Student: What surface does this nanobody cover on its target, an RNA polymerase sigma-70 region 4 domain-containing protein from an Oscillospiraceae bacterium?

Target: MTEKKVLSEDIKKVEEYLKGYSLNRKLVELEKYEKEYFGGDEAEWEQELPAELPLARVRMFEIRHFVMGLENCEEKLLLYYHYIKGESMENCAELLGVSRSTAYRIKDRALSLAARSYAVS

Starting nanobody: EVQLVESGGGLVQAGESLRLSCAASGSKTFRSAMGWYRQPPGKQREGVAAISQVGGTDYAESVKGRFAISKANAKNTVYLQMNSLRPEDTAVYYCKVEDFFNEYWGQGTQVTVSS

Computed backbone of the complex, before any changes:
Amino acid sequence: MTEKKVLSEDIKKVEEYLKGYSLNRKLVELEKYEKEYFGGDEAEWEQELPAELPLARVRMFEIRHFVMGLENCEEKLLLYYHYIKGESMENCAELLGVSRSTAYRIKDRALSLAARSYAVS
Amino acid sequence: EVQLVESGGGLVQAGESLRLSCAASGSKTFRSAMGWYRQPPGKQREGVAAISQVGGTDYAESVKGRFAISKANAKNTVYLQMNSLRPEDTAVYYCKVEDFFNEYWGQGTQVTVSS
Repeated sequence: MTEKKVLSEDIKKVEEYLKGYSLNRKLVELEKYEKEYFGGDEAEWEQELPAELPLARVRMFEIRHFVMGLENCEEKLLLYYHYIKGESMENCAELLGVSRSTAYRIKDRALSLAARSYAVS
Repeated sequence: EVQLVESGGGLVQAGESLRLSCAASGSKTFRSAMGWYRQPPGKQREGVAAISQVGGTDYAESVKGRFAISKANAKNTVYLQMNSLRPEDTAVYYCKVEDFFNEYWGQGTQVTVSS
């Protein structure tokens, strides 16, 4: 079957989505810090927090759920370690027992399939 | 594309309850997070509540224990149950849906809470 071309822009958007896990975790950590150090006497401290904060934990769950739903074990493990656990691509290659170039090829394949699957669904 | 239709807003007295609805139509995926935002008079829009495709929830601190978000998957509808309403809850309430590439907003529904 001839594969439909996936635009590099779509692949980048999927990668940005996955990177959102770490970003949203940092938002949750910011809330905890602000509440601990500024939450006592000023009602206005909450108004300085990002408007997206109530979505942060839900976004983390959605992104993790997406990764855990992948069928291919190699792709699932690579995306999980890299985007969820925050491991470098070099460490991901070591964890999977593959070369660095193979790890990048697995990543590219996973991102391309994700972009294609979303467009079909 | 997703279209969002909000309903359930209105004028109530402090201490009363309202239930907002947001029905989503058109193309959709289970990868979508759904949520409620509000814009009080003269203030910036702020997040209120969110729900994942499998039912996990999160809330702004100011509404925890008073508001409850839920969804009816068969109707592709998300609800916001607002209890013990206060004058500071007065705002235009917006429904939002996100996917990989896009975010979609409803037109908003006015909630006014008088003292």

Tutor: A mostly helical one. CDR2 and nearby framework residues lie along the target's Ala51 to Glu62, while CDR3 reaches a patch formed by Val14, Tyr17, Phe66 and Tyr118. Numbering is sequential along each chain, without an antibody scheme. All structures and changes in binding here are predictions, not measurements.

Student: The binder's Gly56 grazes the target's Val58, and its Phe100 sits against that patch. What does G56Y/F100I do?

Tutor: It gives a better predicted binder, which becomes the parent, the design we build on. Tyr56 lies against the target's Arg57, Val58 and Phe61, while Ile100 keeps the phenylalanine's partners. The added ring plausibly helps, though the substitutions come together.

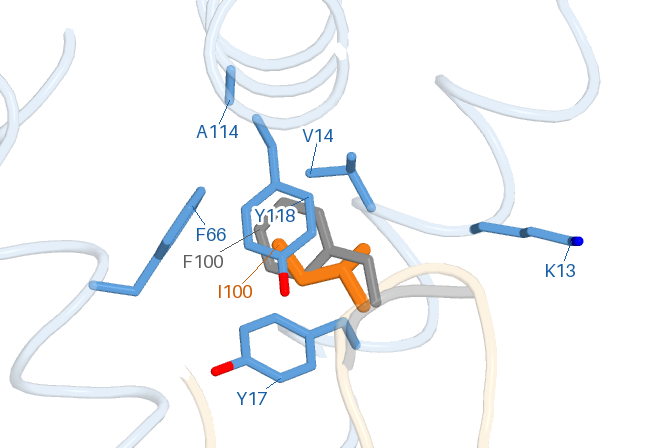
F100I, with the old side chain gray, the new one orange and target residues, including Val14, Tyr17, Phe66 and Tyr118, blue. Throughout, dashed lines are the polar contacts of just the one model drawn; the text goes by what most predictions agree on, which may be fewer bonds.

Student: The binder's Tyr59 only brushes the target's Pro54. What about Y59F?

Tutor: It is predicted to be harmless, but no gain, so the parent stays. Phe59 is equally peripheral, suggesting the hydroxyl contributes little.

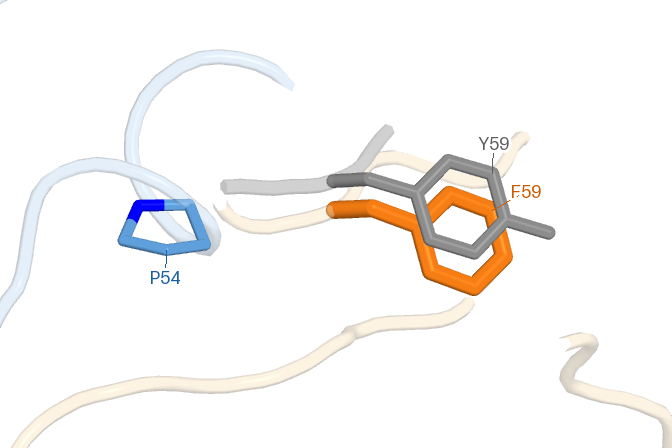
Y59F beside the target's Pro54.

Student: Next is E98W/I100Q. The binder's Glu98 forms a salt bridge with the target's Arg59, and Ile100 occupies the hydrophobic patch.

Tutor: The modelled interaction gets weaker. Trp98 touches Arg59 without pairing with its charge, and polar Gln100 keeps Tyr17 and Phe66 but loses Val14 and Tyr118. Either loss could be responsible.

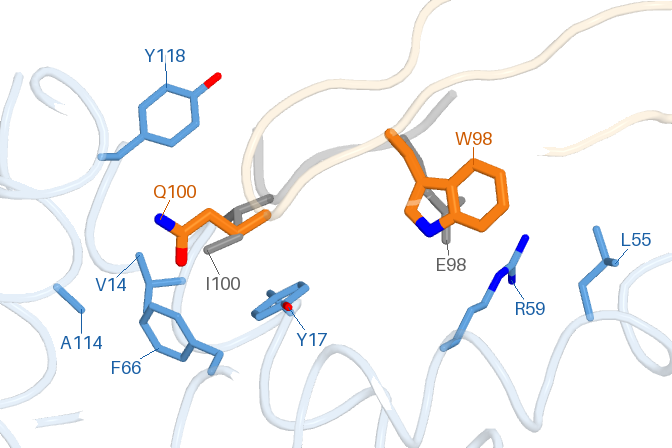
E98W/I100Q with the target's Val14, Tyr17, Arg59, Phe66 and Tyr118.

Student: And A33V/F101M? The binder's Ala33 touches the target's Glu62, while Phe101 meets Asp10, Lys13, Val14, Tyr118 and Ala119.

Tutor: This pair is expected to enhance affinity and is carried forward. Val33 also reaches the target's Val58, and Met101 trades Ala119 for Ala115. A larger side chain at 33 or a more flexible one at 101 may fit more snugly; neither is tested alone.

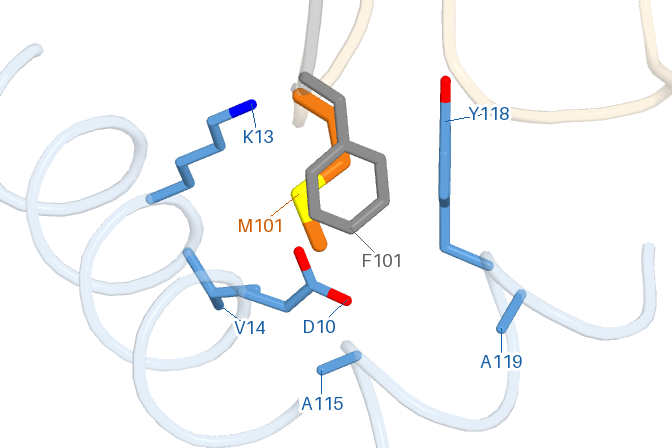
F101M among the target's Asp10, Lys13, Val14, Ala115, Tyr118 and Ala119.

Student: In this parent, Tyr56 contacts the target's Arg57, Val58 and Phe61, and Ile100 contacts Tyr17 and Tyr118. How does Y56F/I100L fare?

Tutor: Predicted binding is about the same, and the parent stands. Phe56 keeps the same neighbours, and Leu100 touches Val14, Tyr17, Phe66 and Tyr118. Both positions seem to accept a similar hydrophobic group.

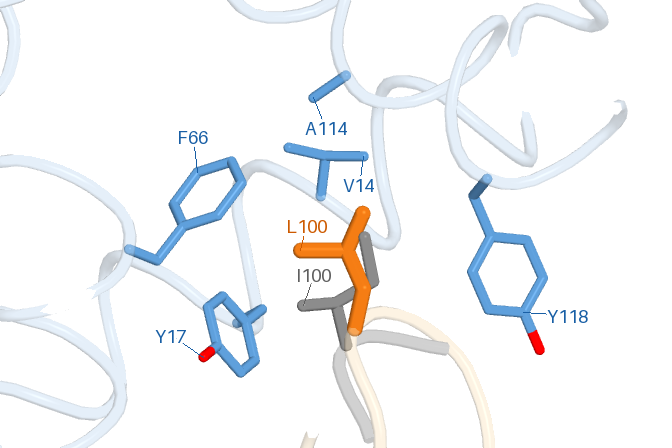
I100L with the target's Val14, Tyr17, Phe66 and Tyr118.

Student: What if Y56S replaces that ring lying against Arg57, Val58 and Phe61?

Tutor: The design is predicted to bind worse. Ser56 merely grazes the target's Val58. Since phenylalanine is tolerated, the ring probably matters more than the hydroxyl.

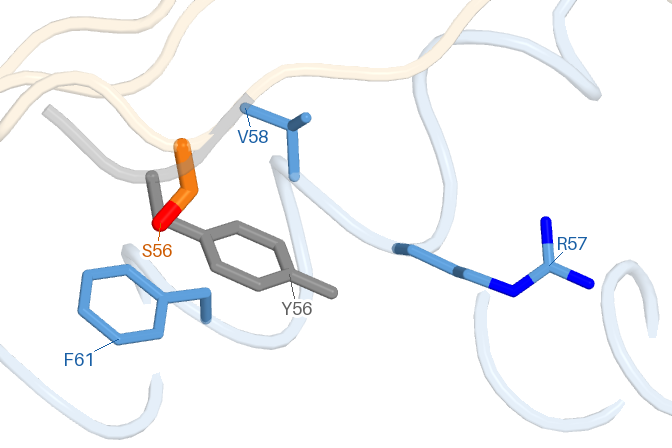
Y56S facing the target's Arg57, Val58 and Phe61.

Student: Now A50S/Y104R. The binder's Ala50 rests against the target's Leu55 and Val58, and Tyr104 hardly reaches Tyr118.

Tutor: That is a far poorer predicted binder. Ser50 keeps the same neighbours, and Arg104 finds no lasting partner. Burying a hydroxyl among nonpolar groups may be costly, but the contacts don't explain so large a drop.

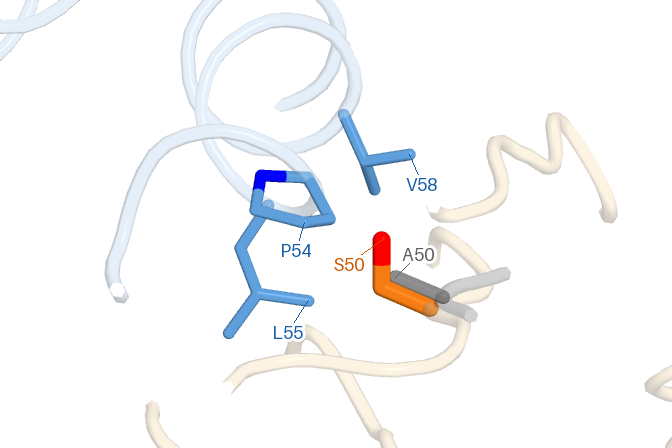
A50S near the target's Pro54, Leu55 and Val58.

Student: A50K/Y59D changes that alanine by Leu55 and Val58 again, along with the tyrosine brushing Pro54. What happens?

Tutor: It is expected to reduce affinity sharply. Lys50 gains a salt bridge with the target's Glu52, but brings a charge against Leu55 and Val58 and close to the positive Arg59. Asp59 remains marginal. The site at 50 may prefer something small and nonpolar, though neither substitution is isolated.

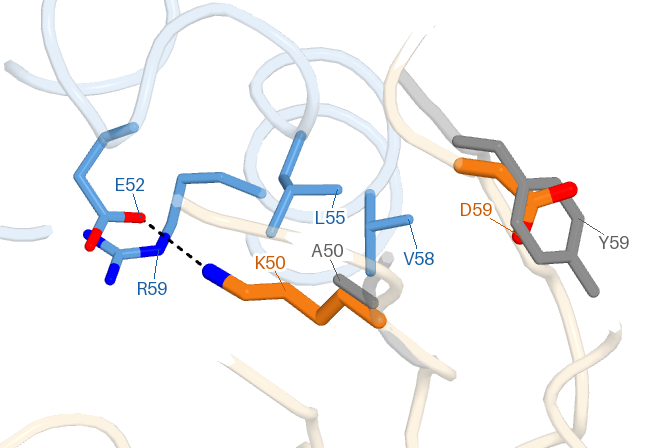
A50K/Y59D with the target's Glu52, Leu55, Val58 and Arg59.

Student: What about K28Y/I51V? The binder's Lys28 skims the target's Tyr118, Ala119 and Ser121, and Ile51 skims Val58.

Tutor: The pair is predicted to be harmful. Tyr28 has no steady contact, and Val51 still just skims Val58. The binder's Phe30 and Arg31 also shift partners, so CDR1 may be disturbed.

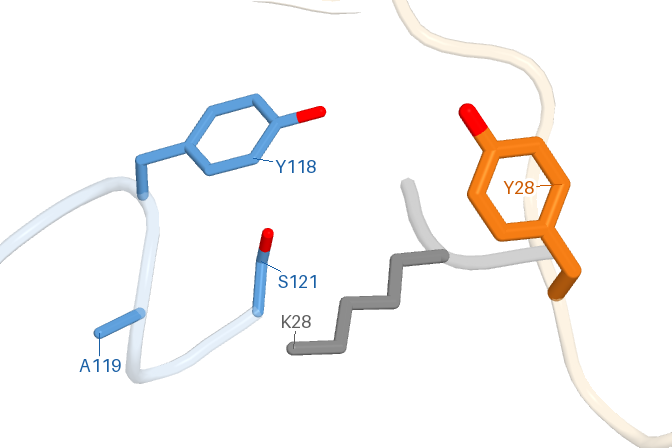
K28Y near the target's Tyr118, Ala119 and Ser121.

Student: The binder's Asp58 has a salt bridge with the target's Arg57. What does D58N do?

Tutor: The modelled interaction gets stronger, making this the new parent. Asn58 stays against Arg57 and hydrogen-bonds to the backbone of the target's Pro54. Its amide can donate a hydrogen bond, as a carboxylate cannot, which apparently outweighs the lost charge pair.

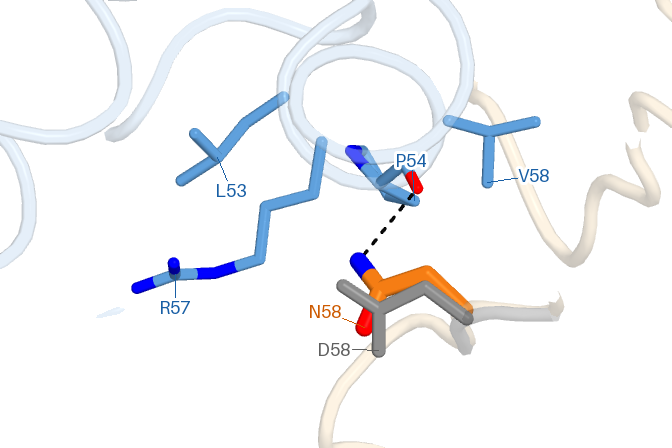
D58N with the target's Leu53, Pro54, Arg57 and Val58.

Student: In this parent, Lys28 lies against the target's Tyr118 and hydrogen-bonds to its backbone. How about K28F?

Tutor: It is a poorer predicted binder. Phe28 makes no stable contact, and the binder's Asp99 also loses its hydrogen bond to Tyr118. The ring cannot replace lysine's donor group, a likely cause.

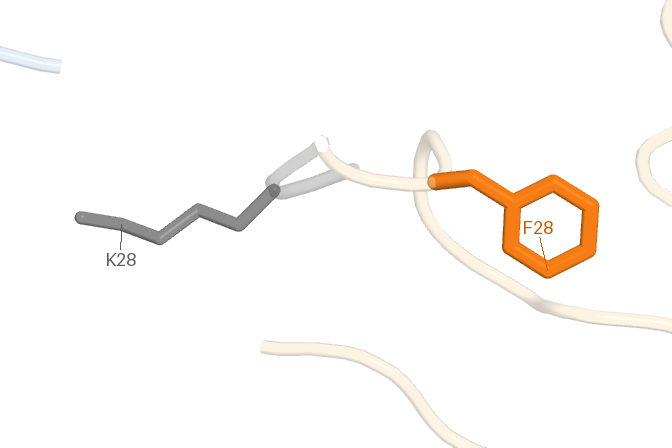
K28F, with the old binder laid onto the new pose and no target residue close enough to draw.

Student: Then S32K/E98Y? The binder's Ser32 is at the fringe of the target's Glu62, and Glu98 pairs with Arg59.

Tutor: This design is predicted to bind worse. Lys32 stays at the fringe. Tyr98 touches Leu55 and hydrogen-bonds to Arg59, which probably cannot make up for the salt bridge.

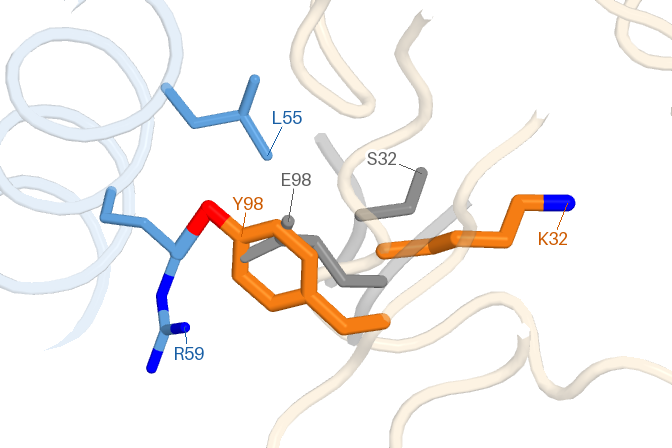
S32K/E98Y with the target's Leu55 and Arg59.

Student: Tyr59 still just brushes the target's Pro54. What does Y59F do in this parent?

Tutor: The modelled interaction is essentially unchanged, and the parent is kept. Phe59 hardly engages Pro54, so the hydroxyl again looks dispensable.

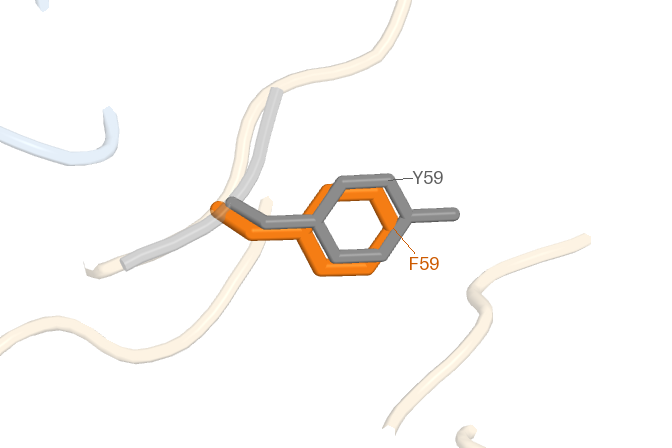
Y59F, with no target residue near enough to draw.

Student: And E98Y alone, replacing the glutamate paired with the target's Arg59?

Tutor: It is predicted to be very harmful. Tyr98 only leans against Arg59, and the binder loses hydrogen bonds from Tyr37 to Arg59 and from Asn102 to Tyr118. Every design lacking the acid suffers, which points to the charge. Why the drop is smaller alongside S32K is uncertain.

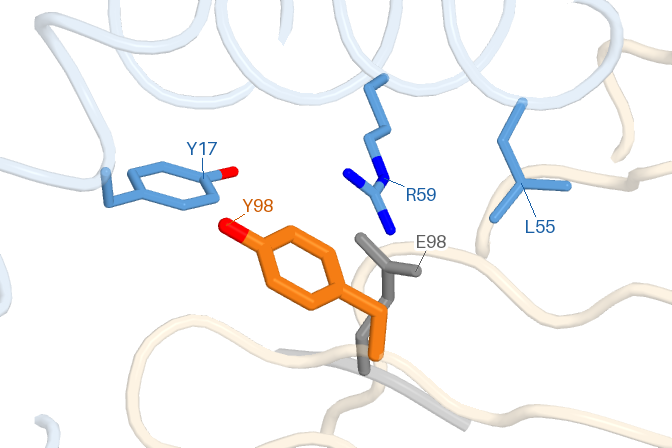
E98Y with the target's Tyr17, Leu55 and Arg59.

Student: K28I/S32K changes the lysine bonded to the target's Tyr118 and the serine near Glu62. What follows?

Tutor: The pair is expected to reduce affinity. Ile28 has no lasting contact, Lys32 remains peripheral, and the binder's Asp99 and Asn102 lose their hydrogen bonds to Tyr118. Loosening around that tyrosine may explain it.

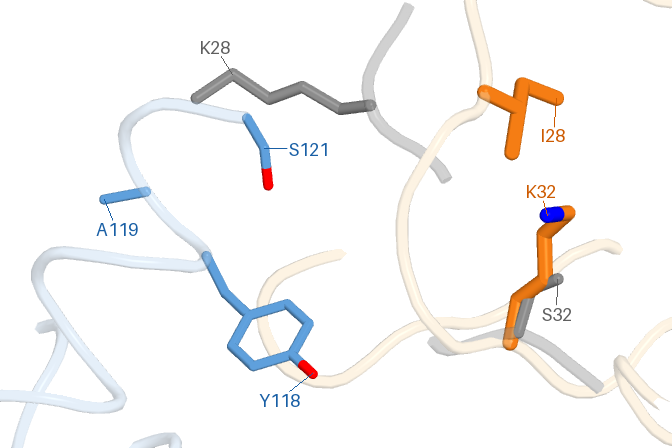
K28I/S32K with the target's Tyr118, Ala119 and Ser121.

Student: The binder's Asn58 touches the target's Arg57 and bonds to the Pro54 backbone. What about N58L?

Tutor: The modelled interaction gets much weaker. Leu58 contacts Arg57 and Val58 but cannot make the hydrogen bond, and the binder's Tyr56 loses touch with Arg57. With leucine so similar in size, the amide's polarity looks important.

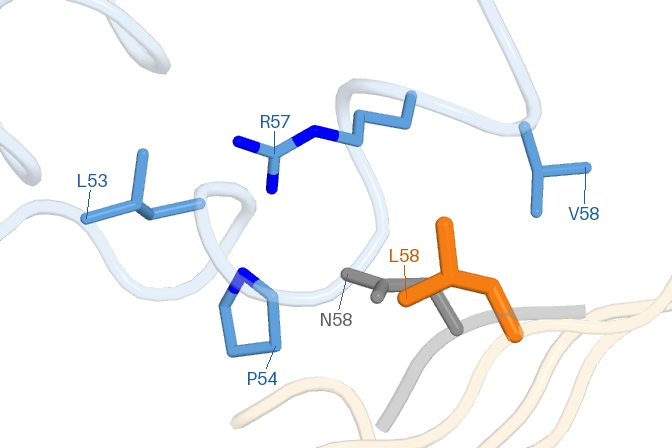
N58L with the target's Leu53, Pro54, Arg57 and Val58.

Student: What does K28I do alone, replacing the lysine that reaches the backbone of the target's Tyr118?

Tutor: It is predicted to bind worse, with Ile28 making no steady contact. S32K is therefore not needed for a loss, and the missing hydrogen bond is again the likely reason.

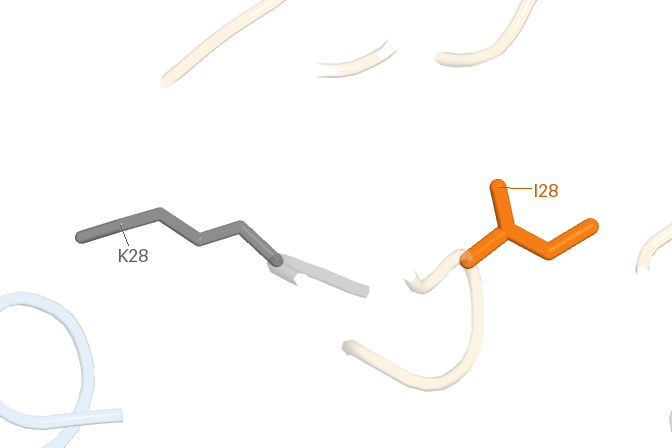
K28I, with the old binder overlaid on the new pose and no target residue close enough to show.

Student: Which design comes out best?

Tutor: The parent carrying A33V/G56Y/D58N/F100I/F101M. It is a far better predicted binder than the start, with a confidently modelled interface.

Final nanobody: EVQLVESGGGLVQAGESLRLSCAASGSKTFRSVMGWYRQPPGKQREGVAAISQVGYTNYAESVKGRFAISKANAKNTVYLQMNSLRPEDTAVYYCKVEDIMNEYWGQGTQVTVSS

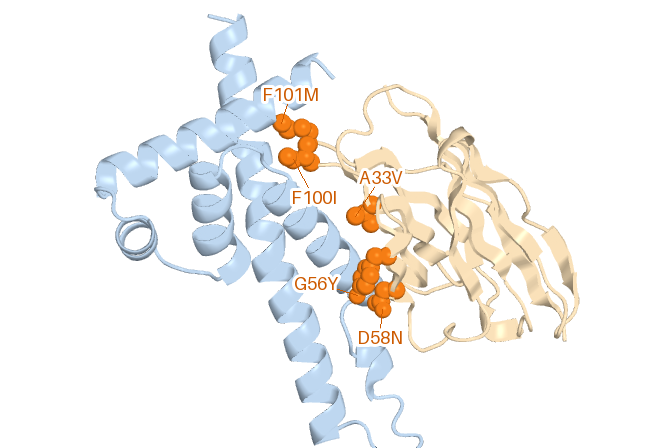
The whole final complex, with the target pale blue, the binder pale orange and side chains that differ from the start as orange spheres.

Student: So what does this target want from a binder?

Tutor: The predictions favor an aromatic ring at binder position 56, against the target's Arg57, Val58 and Phe61, and asparagine at 58 to reach the Pro54 backbone. They favor keeping Glu98 opposite Arg59 and Lys28 beside the Tyr118 backbone.

With less certainty, because the evidence comes from paired substitutions, they favor isoleucine or leucine at 100 in the hydrophobic patch, Val33 together with Met101, and a small, nonpolar Ala50. Position 59 accepts tyrosine or phenylalanine.

They argue against shrinking 56 to serine and against trading the polar groups at 28, 58 and 98 for hydrophobic or aromatic bulk. Polar or charged replacements at 50 and 100 are probably best avoided too.